# Designing a nanobody against the MGS-like domain of carbamoyl phosphate synthase

The target is the MGS-like domain of the carbamoyl phosphate synthase large chain from Clostridium perfringens.

Target sequence: MYTGDKGKTILATIKKHDKKEFMELSKDLDKLGYNFIATTGTANELREAGIDAKEVRRIGEESPNIMDLIKNKEIDLVVNTPTKANDSKRDGFHIRRAAIERNIGVMTSLDTLKALVELQKEGAHNRELEVFNLI

Starting nanobody, numbered sequentially along the chain: QVQLQESGGGLVQAGGSLRLSCAASGILLIGNSVAWYRQTPGKQRERIAIITLVGKILYVDSVKGRFTISRDDAKNTMYLQMNSLIPEDTAVYYCNLKFAEGSQFYTFWGRGTQVTVSS

In silico complex, binder last:
């Protein structure tokens, strides 16, 4: 039995063109105490950026996969940037819907994720001063 | 039961050196992400050095070139070699381990060791 502090977990499924910007934001998220779970490609890029990530299987692959983690409420935030590819577009839709149905936060835009990071940097800086409670 | 125990802190003159140790029990350091943090009064803990899960070593700019993180797997102990110390390095130093089981992440901290650098 482990008695360490449990952190907040991000499931990341990021289209190819967004990965560079996502990796920069992920450095800030890592410092804020978030943990990452991602499919192989995204997980490898996180690791190359110096951010530990746990790998998860895609929808339709053997359990445990992305859908199992969402259904079991093992994810605190989903970051999914949509793609135009047919199979990836369908998977993204199912991921987002499953998360929404379980009241898991979903971000489909890196601009929205960037705004969250900026707000939480202020909250981490001023958390004793109740600034975060006004937002 | 996981325990992390820092040692090697103390008082040192500016320009001097210290070597911090973090002995782990109940969990192996190998295969996990391990890091050193430091904290000055009134500020948040700052991660200053890390060995990632894939073995990548990173430092913050303020210690790069002066501090060296390492791990001795046979002793299950992590180290921080601190050279060319300056008064701004005065802080409580903490070792940190991040462990993942299934989809859950757990963070473990040592109790800290005081480092004081005098002019």
């Amino acid at each position: 039995m482990y008695t360490g502090d449990k952190g907040k977990t991000i499931l990341a499924t990021i289209k190819k063109h967004d990965k560079k910007e996502f990796m920069e934001l992920s450095k800030d998220l890592d410092k804020l105490g978030y943990n990452f779970i991602a499919t192989t490609g995204t997980a490898n890029e996180l690791r190359e950026a110096g951010i530990d990530a746990k790998e998860v299987r895609r929808i339709g692959e053997e359990s445990p996969n992305i859908m199992d983690l969402i259904k079991n409420k093992e994810i605190d935030l989903v970051v999914n940037t949509p793609t135009k590819a047919n199979d990836s577009k369908r998977d993204g839709f199912h991921i987002r819907r499953a998360a929404i149905e379980r009241n898991i936060g979903v971000m489909t835009s890196l601009d929205t994720l960037k705004a969250l990071v900026e707000l939480q940097k202020e909250g981490a800086h001023n958390r004793e001063l109740e600034v975060f409670n006004l937002i | 039961q996981v325990q992390l125990q820092e040692s090697g802190g103390g008082l040192v003159q500016a320009g001097g050196s210290l070597r911090l140790s973090c002995a782990a029990s109940g969990i192996l350091l190998i295969g996990n992400s391990v890091a050193w943090y430091r904290q000055t009064p009134g500020k948040q803990r700052e991660r200053i050095a890390i060995i990632t899960l894939v073995g990548k070593i990173l430092y913050v700019d303020s210690v790069k070139g002066r501090f060296t993180i390492s791990r001795d797997d046979a002793k299950n102990t992590m180290y921080l070699q601190m050279n060319s110390l300056i008064p701004e390095d005065t802080a409580v130093y903490y070792c940190n381990l991040k462990f993942a089981e299934g989809s859950q992440f757990y963070t473990f901290w040592g109790r800290g060791t005081q480092v004081t650098v005098s002019s």

Every structure and binding outcome described here is computed rather than measured.

## CDR2 and its neighboring loops

The first variant combines Thr52Ser, Phe105Asn and Tyr106Ile, and is predicted to reduce affinity sharply. In the parent sequence, the starting nanobody, Thr52 in CDR2 rests against target Gly50. In CDR3, Phe105 lies across the target's Asn35, Ile37 and Lys54, and Tyr106 meets target Tyr2. The variant cannot be placed reliably on the target. Losing the aromatic rings is a plausible cause, but this variant cannot separate the three changes.

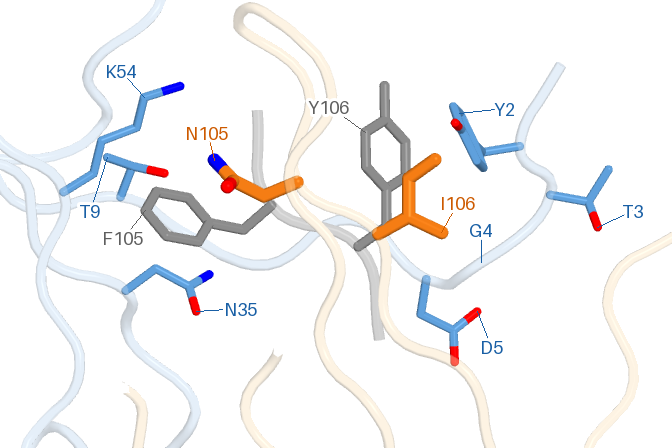
Phe105Asn and Tyr106Ile laid onto the parent's pose near target Tyr2, Asn35 and Lys54, with old side chains gray, new ones orange and target residues blue. These views use one predicted model apiece and draw its polar contacts as dashes; the text follows the consensus of the predictions, so the two can differ.

Following Ser33Tyr, the complex shows impaired binding in the prediction. The binder's Ser33, in CDR1, hydrogen-bonds to target Asp52, and with tyrosine there is no dependable model of the complex. Tyrosine also has a hydroxyl, but carries it on a long, rigid ring that probably cannot fit where serine does.

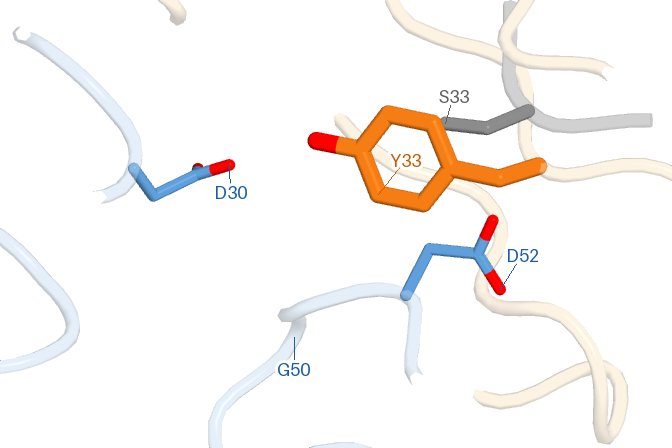
Ser33Tyr beside target Asp30, Gly50 and Asp52.

All told, the Leu53Met variant is predicted to bind the target more strongly. Both leucine and methionine at this CDR2 position lean on target Asp52 and hydrogen-bond to it through their backbone. Elsewhere, binder Phe105 trades contact with target Ile37 for Phe36. The contacts offer no clear explanation, though an unbranched, flexible side chain may settle more easily against the aspartate. Met53 joins the parent sequence.

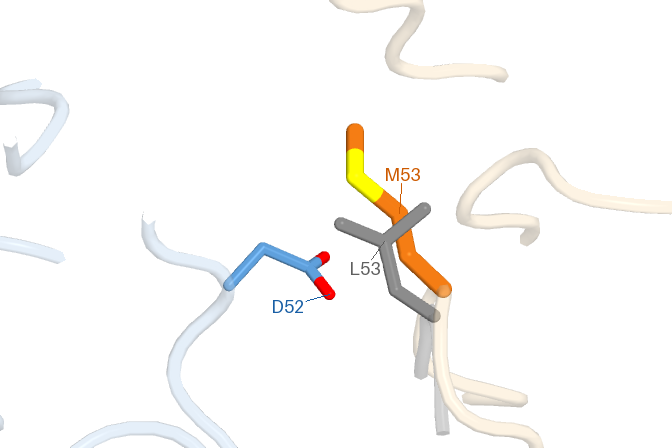
Leu53Met next to target Asp52.

Met53Ile leaves the nanobody a weaker predicted binder. Isoleucine keeps the same contacts with target Asp52, but CDR3 shifts. Binder Phe105 returns from target Phe36 to Ile37 and gains a backbone hydrogen bond with target Gly7, while binder Ala100 loses touch with target Lys54. Both branched residues fare worse than methionine, which suggests that shape matters here beyond simple hydrophobicity. Met53 stays.

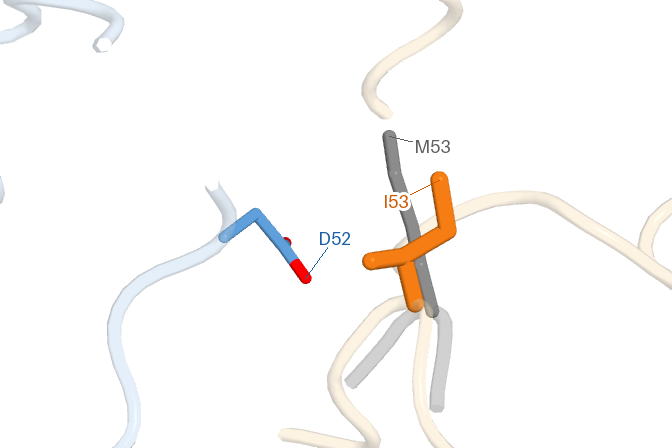
Met53Ile next to target Asp52.

## CDR3 and the margins of the interface

For Ile30Arg, Ser103Val and Gln104Lys together, the predicted verdict is neutral. Binder position 30, in CDR1, makes no lasting contact with either side chain. In CDR3, Val103 gives up serine's hydrogen bond to target Glu74, keeps the contact with target Leu69 and adds Ile37. Lys104 loses glutamine's hydrogen bond to target Lys6, as might be expected when like charges meet. Gains and losses may cancel, and none of the changes is kept.

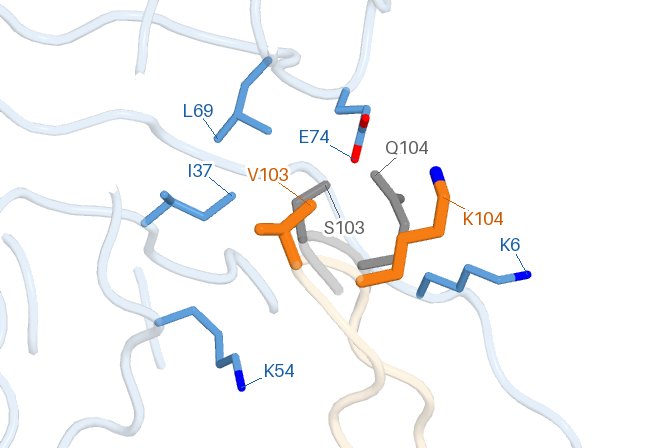
Ser103Val and Gln104Lys among target Lys6, Ile37, Leu69 and Glu74.

Against the parent sequence, Val54Ala is predicted to be about equivalent. The binder's Val54, in CDR2, sits against target Arg47, whereas the shorter alanine only grazes target Asp52. The contact with the arginine seems to contribute little. The parent keeps valine.

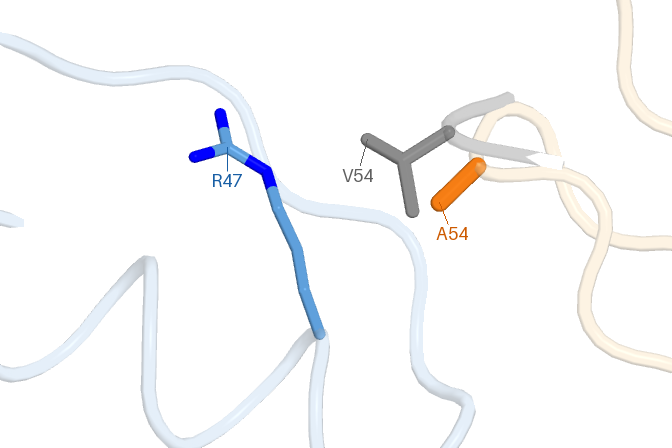
Val54Ala beside target Arg47.

For the binder in complex with the target, Phe108Glu is predicted to be affinity-neutral. Phe108, in CDR3, covers target Tyr2 and Gly4. Glutamate instead touches target Thr3 and hydrogen-bonds to the backbone of Gly4, while binder Ala100 and Phe105 lose their contacts with target Lys54 and Phe36, respectively. This end of the target chain appears to accept a polar partner about as well as a ring. The change is not carried forward.

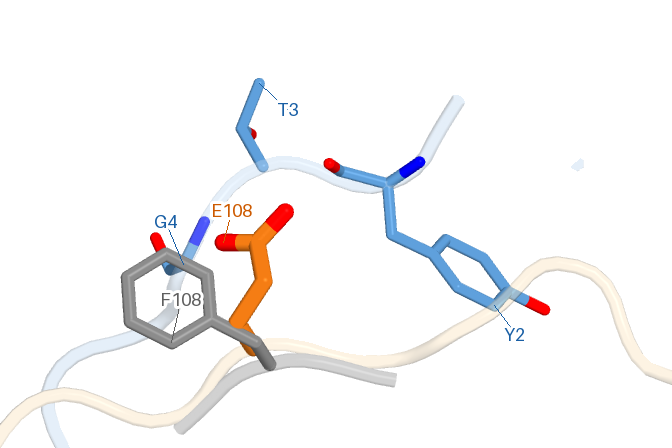
Phe108Glu alongside target Tyr2, Thr3 and Gly4.

Following Phe99Trp, Gly102Asp and Tyr106Arg, all in CDR3, predicted binding is impaired. In the parent, Phe99 and Tyr106 both contact target Tyr2, and the backbone of Gly102 hydrogen-bonds to target Lys54. The variant has no trustworthy bound arrangement. A larger ring, the loss of glycine's flexibility or a charge in place of an aromatic contact could each be responsible.

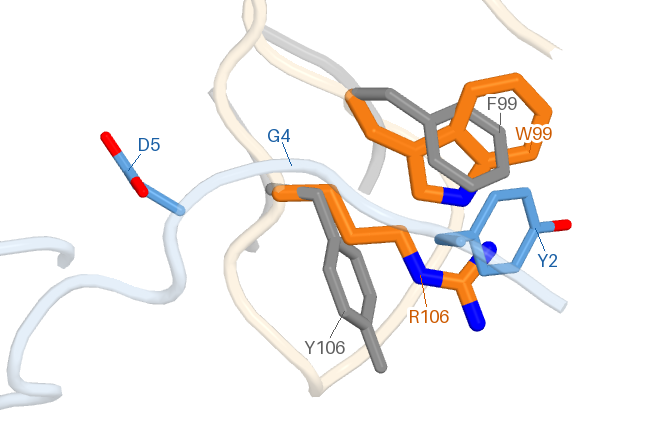
Tyr106Arg and Phe99Trp laid onto the parent's pose near target Tyr2, Gly4 and Asp5.

## Binder position 105 and the target's strands

Taken together, Thr52Phe, Glu101Lys and Phe105Trp are predicted to make the nanobody bind far more weakly. In the parent, Thr52 lies close against target Gly50, Glu101 brushes target Tyr2, and Phe105 rests on the target's Asn35, Phe36 and Lys54. No convincing complex emerges for the variant. Larger side chains at binder positions 52 and 105 may crowd the interface, though their effects cannot be separated from the charge reversal at 101.

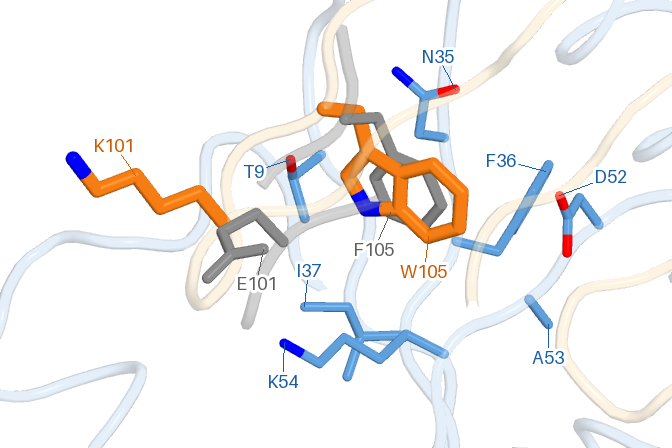
Phe105Trp and Glu101Lys, with target residues including Asn35, Phe36, Ile37 and Lys54.

Phe105Thr alone leaves the nanobody a much weaker binder in the prediction. Phenylalanine spreads a broad, nonpolar face over target Asn35, Phe36 and Lys54, and with the small, polar threonine the binder's placement becomes uncertain. Since nothing else changes, this points to the ring as an anchor of the interface. Its loss could also account for the first variant's result.

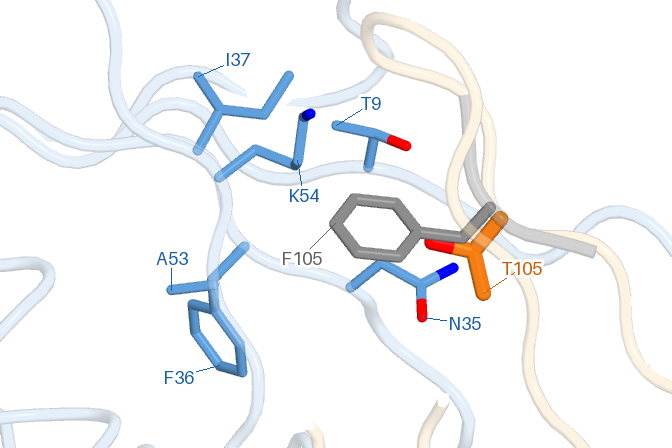
Phe105Thr laid onto the parent's pose near target Asn35, Phe36, Ile37 and Lys54.

For Phe105Tyr, the computed verdict is unfavorable, though less severely so. Tyrosine keeps the contacts with target Asn35, Phe36 and Lys54. It adds hydrogen bonds to the backbone of target Phe36 and Lys54, and its own backbone pairs with target Gly7. The richer contacts do not explain the decline. Perhaps taking the hydroxyl out of water and making room for it costs more than the new bonds repay. Phe105 stays.

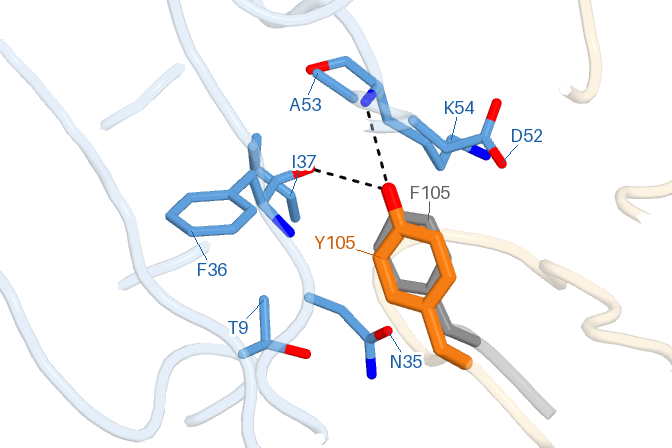
Phe105Tyr among target Asn35, Phe36, Ile37 and Lys54.

## CDR3 and the target's acidic residues

Against the parent sequence, the variant with Lys98Arg, Glu101Val and Ser103Val is predicted to bind more strongly. Binder Lys98 forms a salt bridge with target Asp30 and a hydrogen bond to Asn35. Arginine gives up that hydrogen bond, but its broad, charged tip bridges both Asp30 and Asp52. Val101 makes no persistent contact, where glutamate only skimmed target Tyr2. Val103 loses serine's hydrogen bond to target Glu74 and nestles against Ile37, Leu69 and Glu74.

Nearby, binder Gln104 gains a hydrogen bond to the backbone of target Glu74, and binder Phe105 exchanges target Phe36 for Asp52 and Ala53. Better charge pairing is an attractive explanation, but no change is tested alone, and Ser103Val was also part of a neutral variant. All three enter the parent sequence.

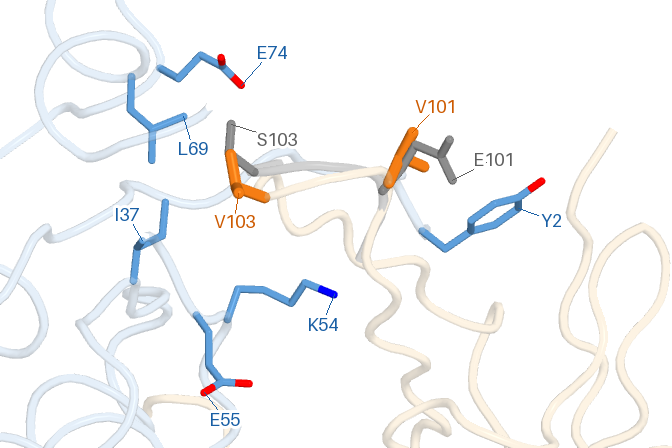
Ser103Val and Glu101Val, with target Tyr2, Ile37, Lys54, Leu69 and Glu74.

## CDR2 along target residues 47 to 52

In the modelled complex, Lys56Arg is an affinity-reducing change. Binder Lys56 lies against target Glu48 and hydrogen-bonds to its backbone. Arginine keeps the hydrogen bond but loses the close fit, while binder Phe108 picks up target Thr3 elsewhere. The charge is the same, so lysine's slimmer shape probably suits this spot better, and it is retained.

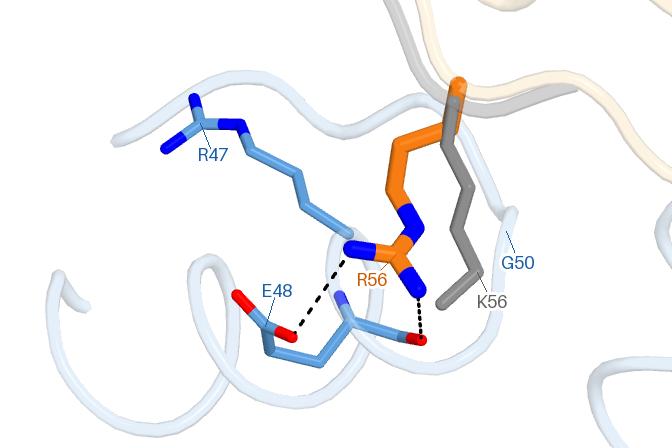
Lys56Arg near target Arg47, Glu48 and Gly50.

Following Thr52Ser, this time on its own, the complex shows improved predicted binding. Serine sits against target Gly50 just as threonine does, so the contacts do not reveal why. Glycine has no side chain, and shedding a methyl group may let CDR2 lie more comfortably against the target's backbone. The same change appeared in the first variant, where the accompanying CDR3 changes likely masked any benefit. Ser52 joins the parent sequence.

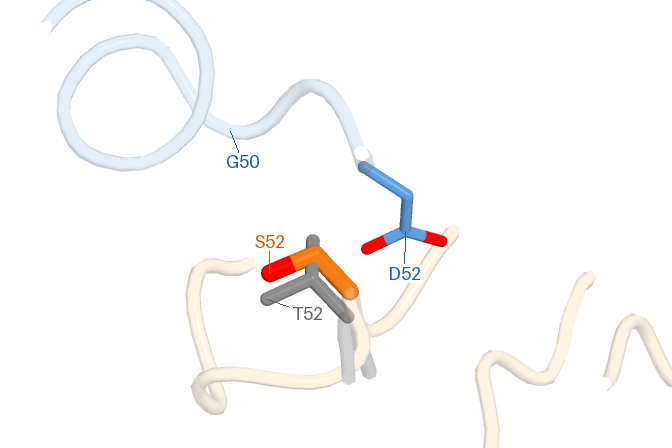
Thr52Ser beside target Gly50 and Asp52.

All told, Val54Ala in this updated parent is again predicted to make no real difference to binding. Valine's contact with target Arg47 gives way to faint contacts with Arg47 and Asp52, and binder Val101 comes to rest on target Tyr2. As before, little seems to depend on the valine, and the parent is unchanged.

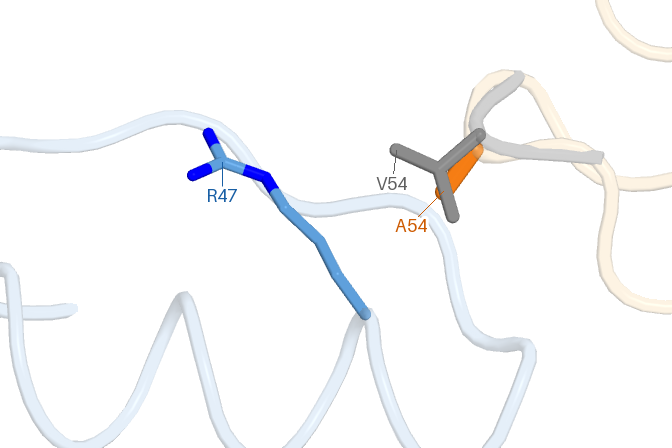
Val54Ala in the updated parent, beside target Arg47.

Val54Ile leaves the nanobody an equally good binder, as far as the prediction can tell. Isoleucine keeps the contact with target Arg47, and binder Phe99 gains one with target Tyr2. With smaller and larger side chains both neutral, this position looks tolerant. Val54 stays.

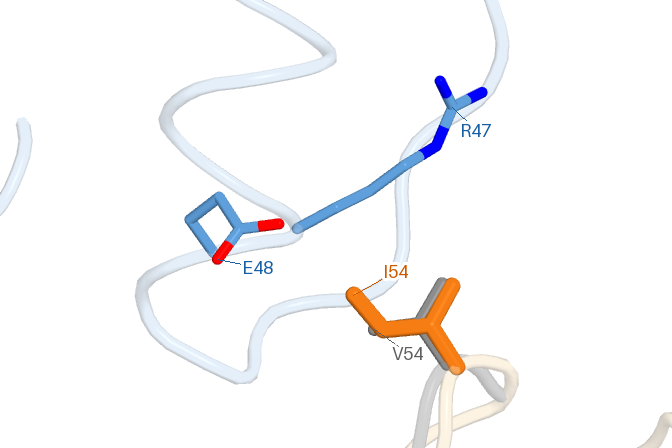
Val54Ile near target Arg47 and Glu48.

## What this target wants from a binder

The best design overall carries Thr52Ser, Leu53Met, Lys98Arg, Glu101Val and Ser103Val. It is predicted to bind far better than the starting nanobody, and its interface is modelled with confidence.

Final sequence: QVQLQESGGGLVQAGGSLRLSCAASGILLIGNSVAWYRQTPGKQRERIAIISMVGKILYVDSVKGRFTISRDDAKNTMYLQMNSLIPEDTAVYYCNLRFAVGVQFYTFWGRGTQVTVSS

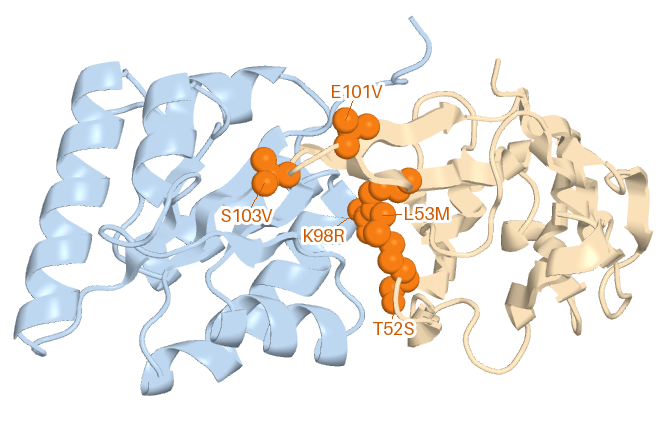
The whole final complex, with the target pale blue, the binder pale orange and the side chains that differ from the start as orange spheres.

The predictions favor phenylalanine at binder position 105, lying across target Asn35, Asp52, Ala53 and Lys54. Along the target's Glu48 to Asp52 stretch, they favor small or slender binder side chains: serine at 33 to hydrogen-bond with Asp52, serine at 52 against Gly50, methionine at 53 against Asp52 and lysine at 56 to pair with Glu48.

The best model also meets the target's acidic patch with positive charge. Binder Arg98 bridges target Asp30 and Asp52, and the binder's untested framework Arg47 also pairs with Asp30. Binder Val103 covers the nonpolar target Ile37 and Leu69, although Arg98, Val101 and Val103 are supported only as a group. Binder positions 54 and 108 tolerate the substitutions tried.

The predictions argue against replacing the binder's Phe105, even with tyrosine, and against a bulky ring at 33, a branched residue at 53 or arginine at 56. On this target they reward close fit, and extra hydrogen bonds alone are no guarantee of a better design.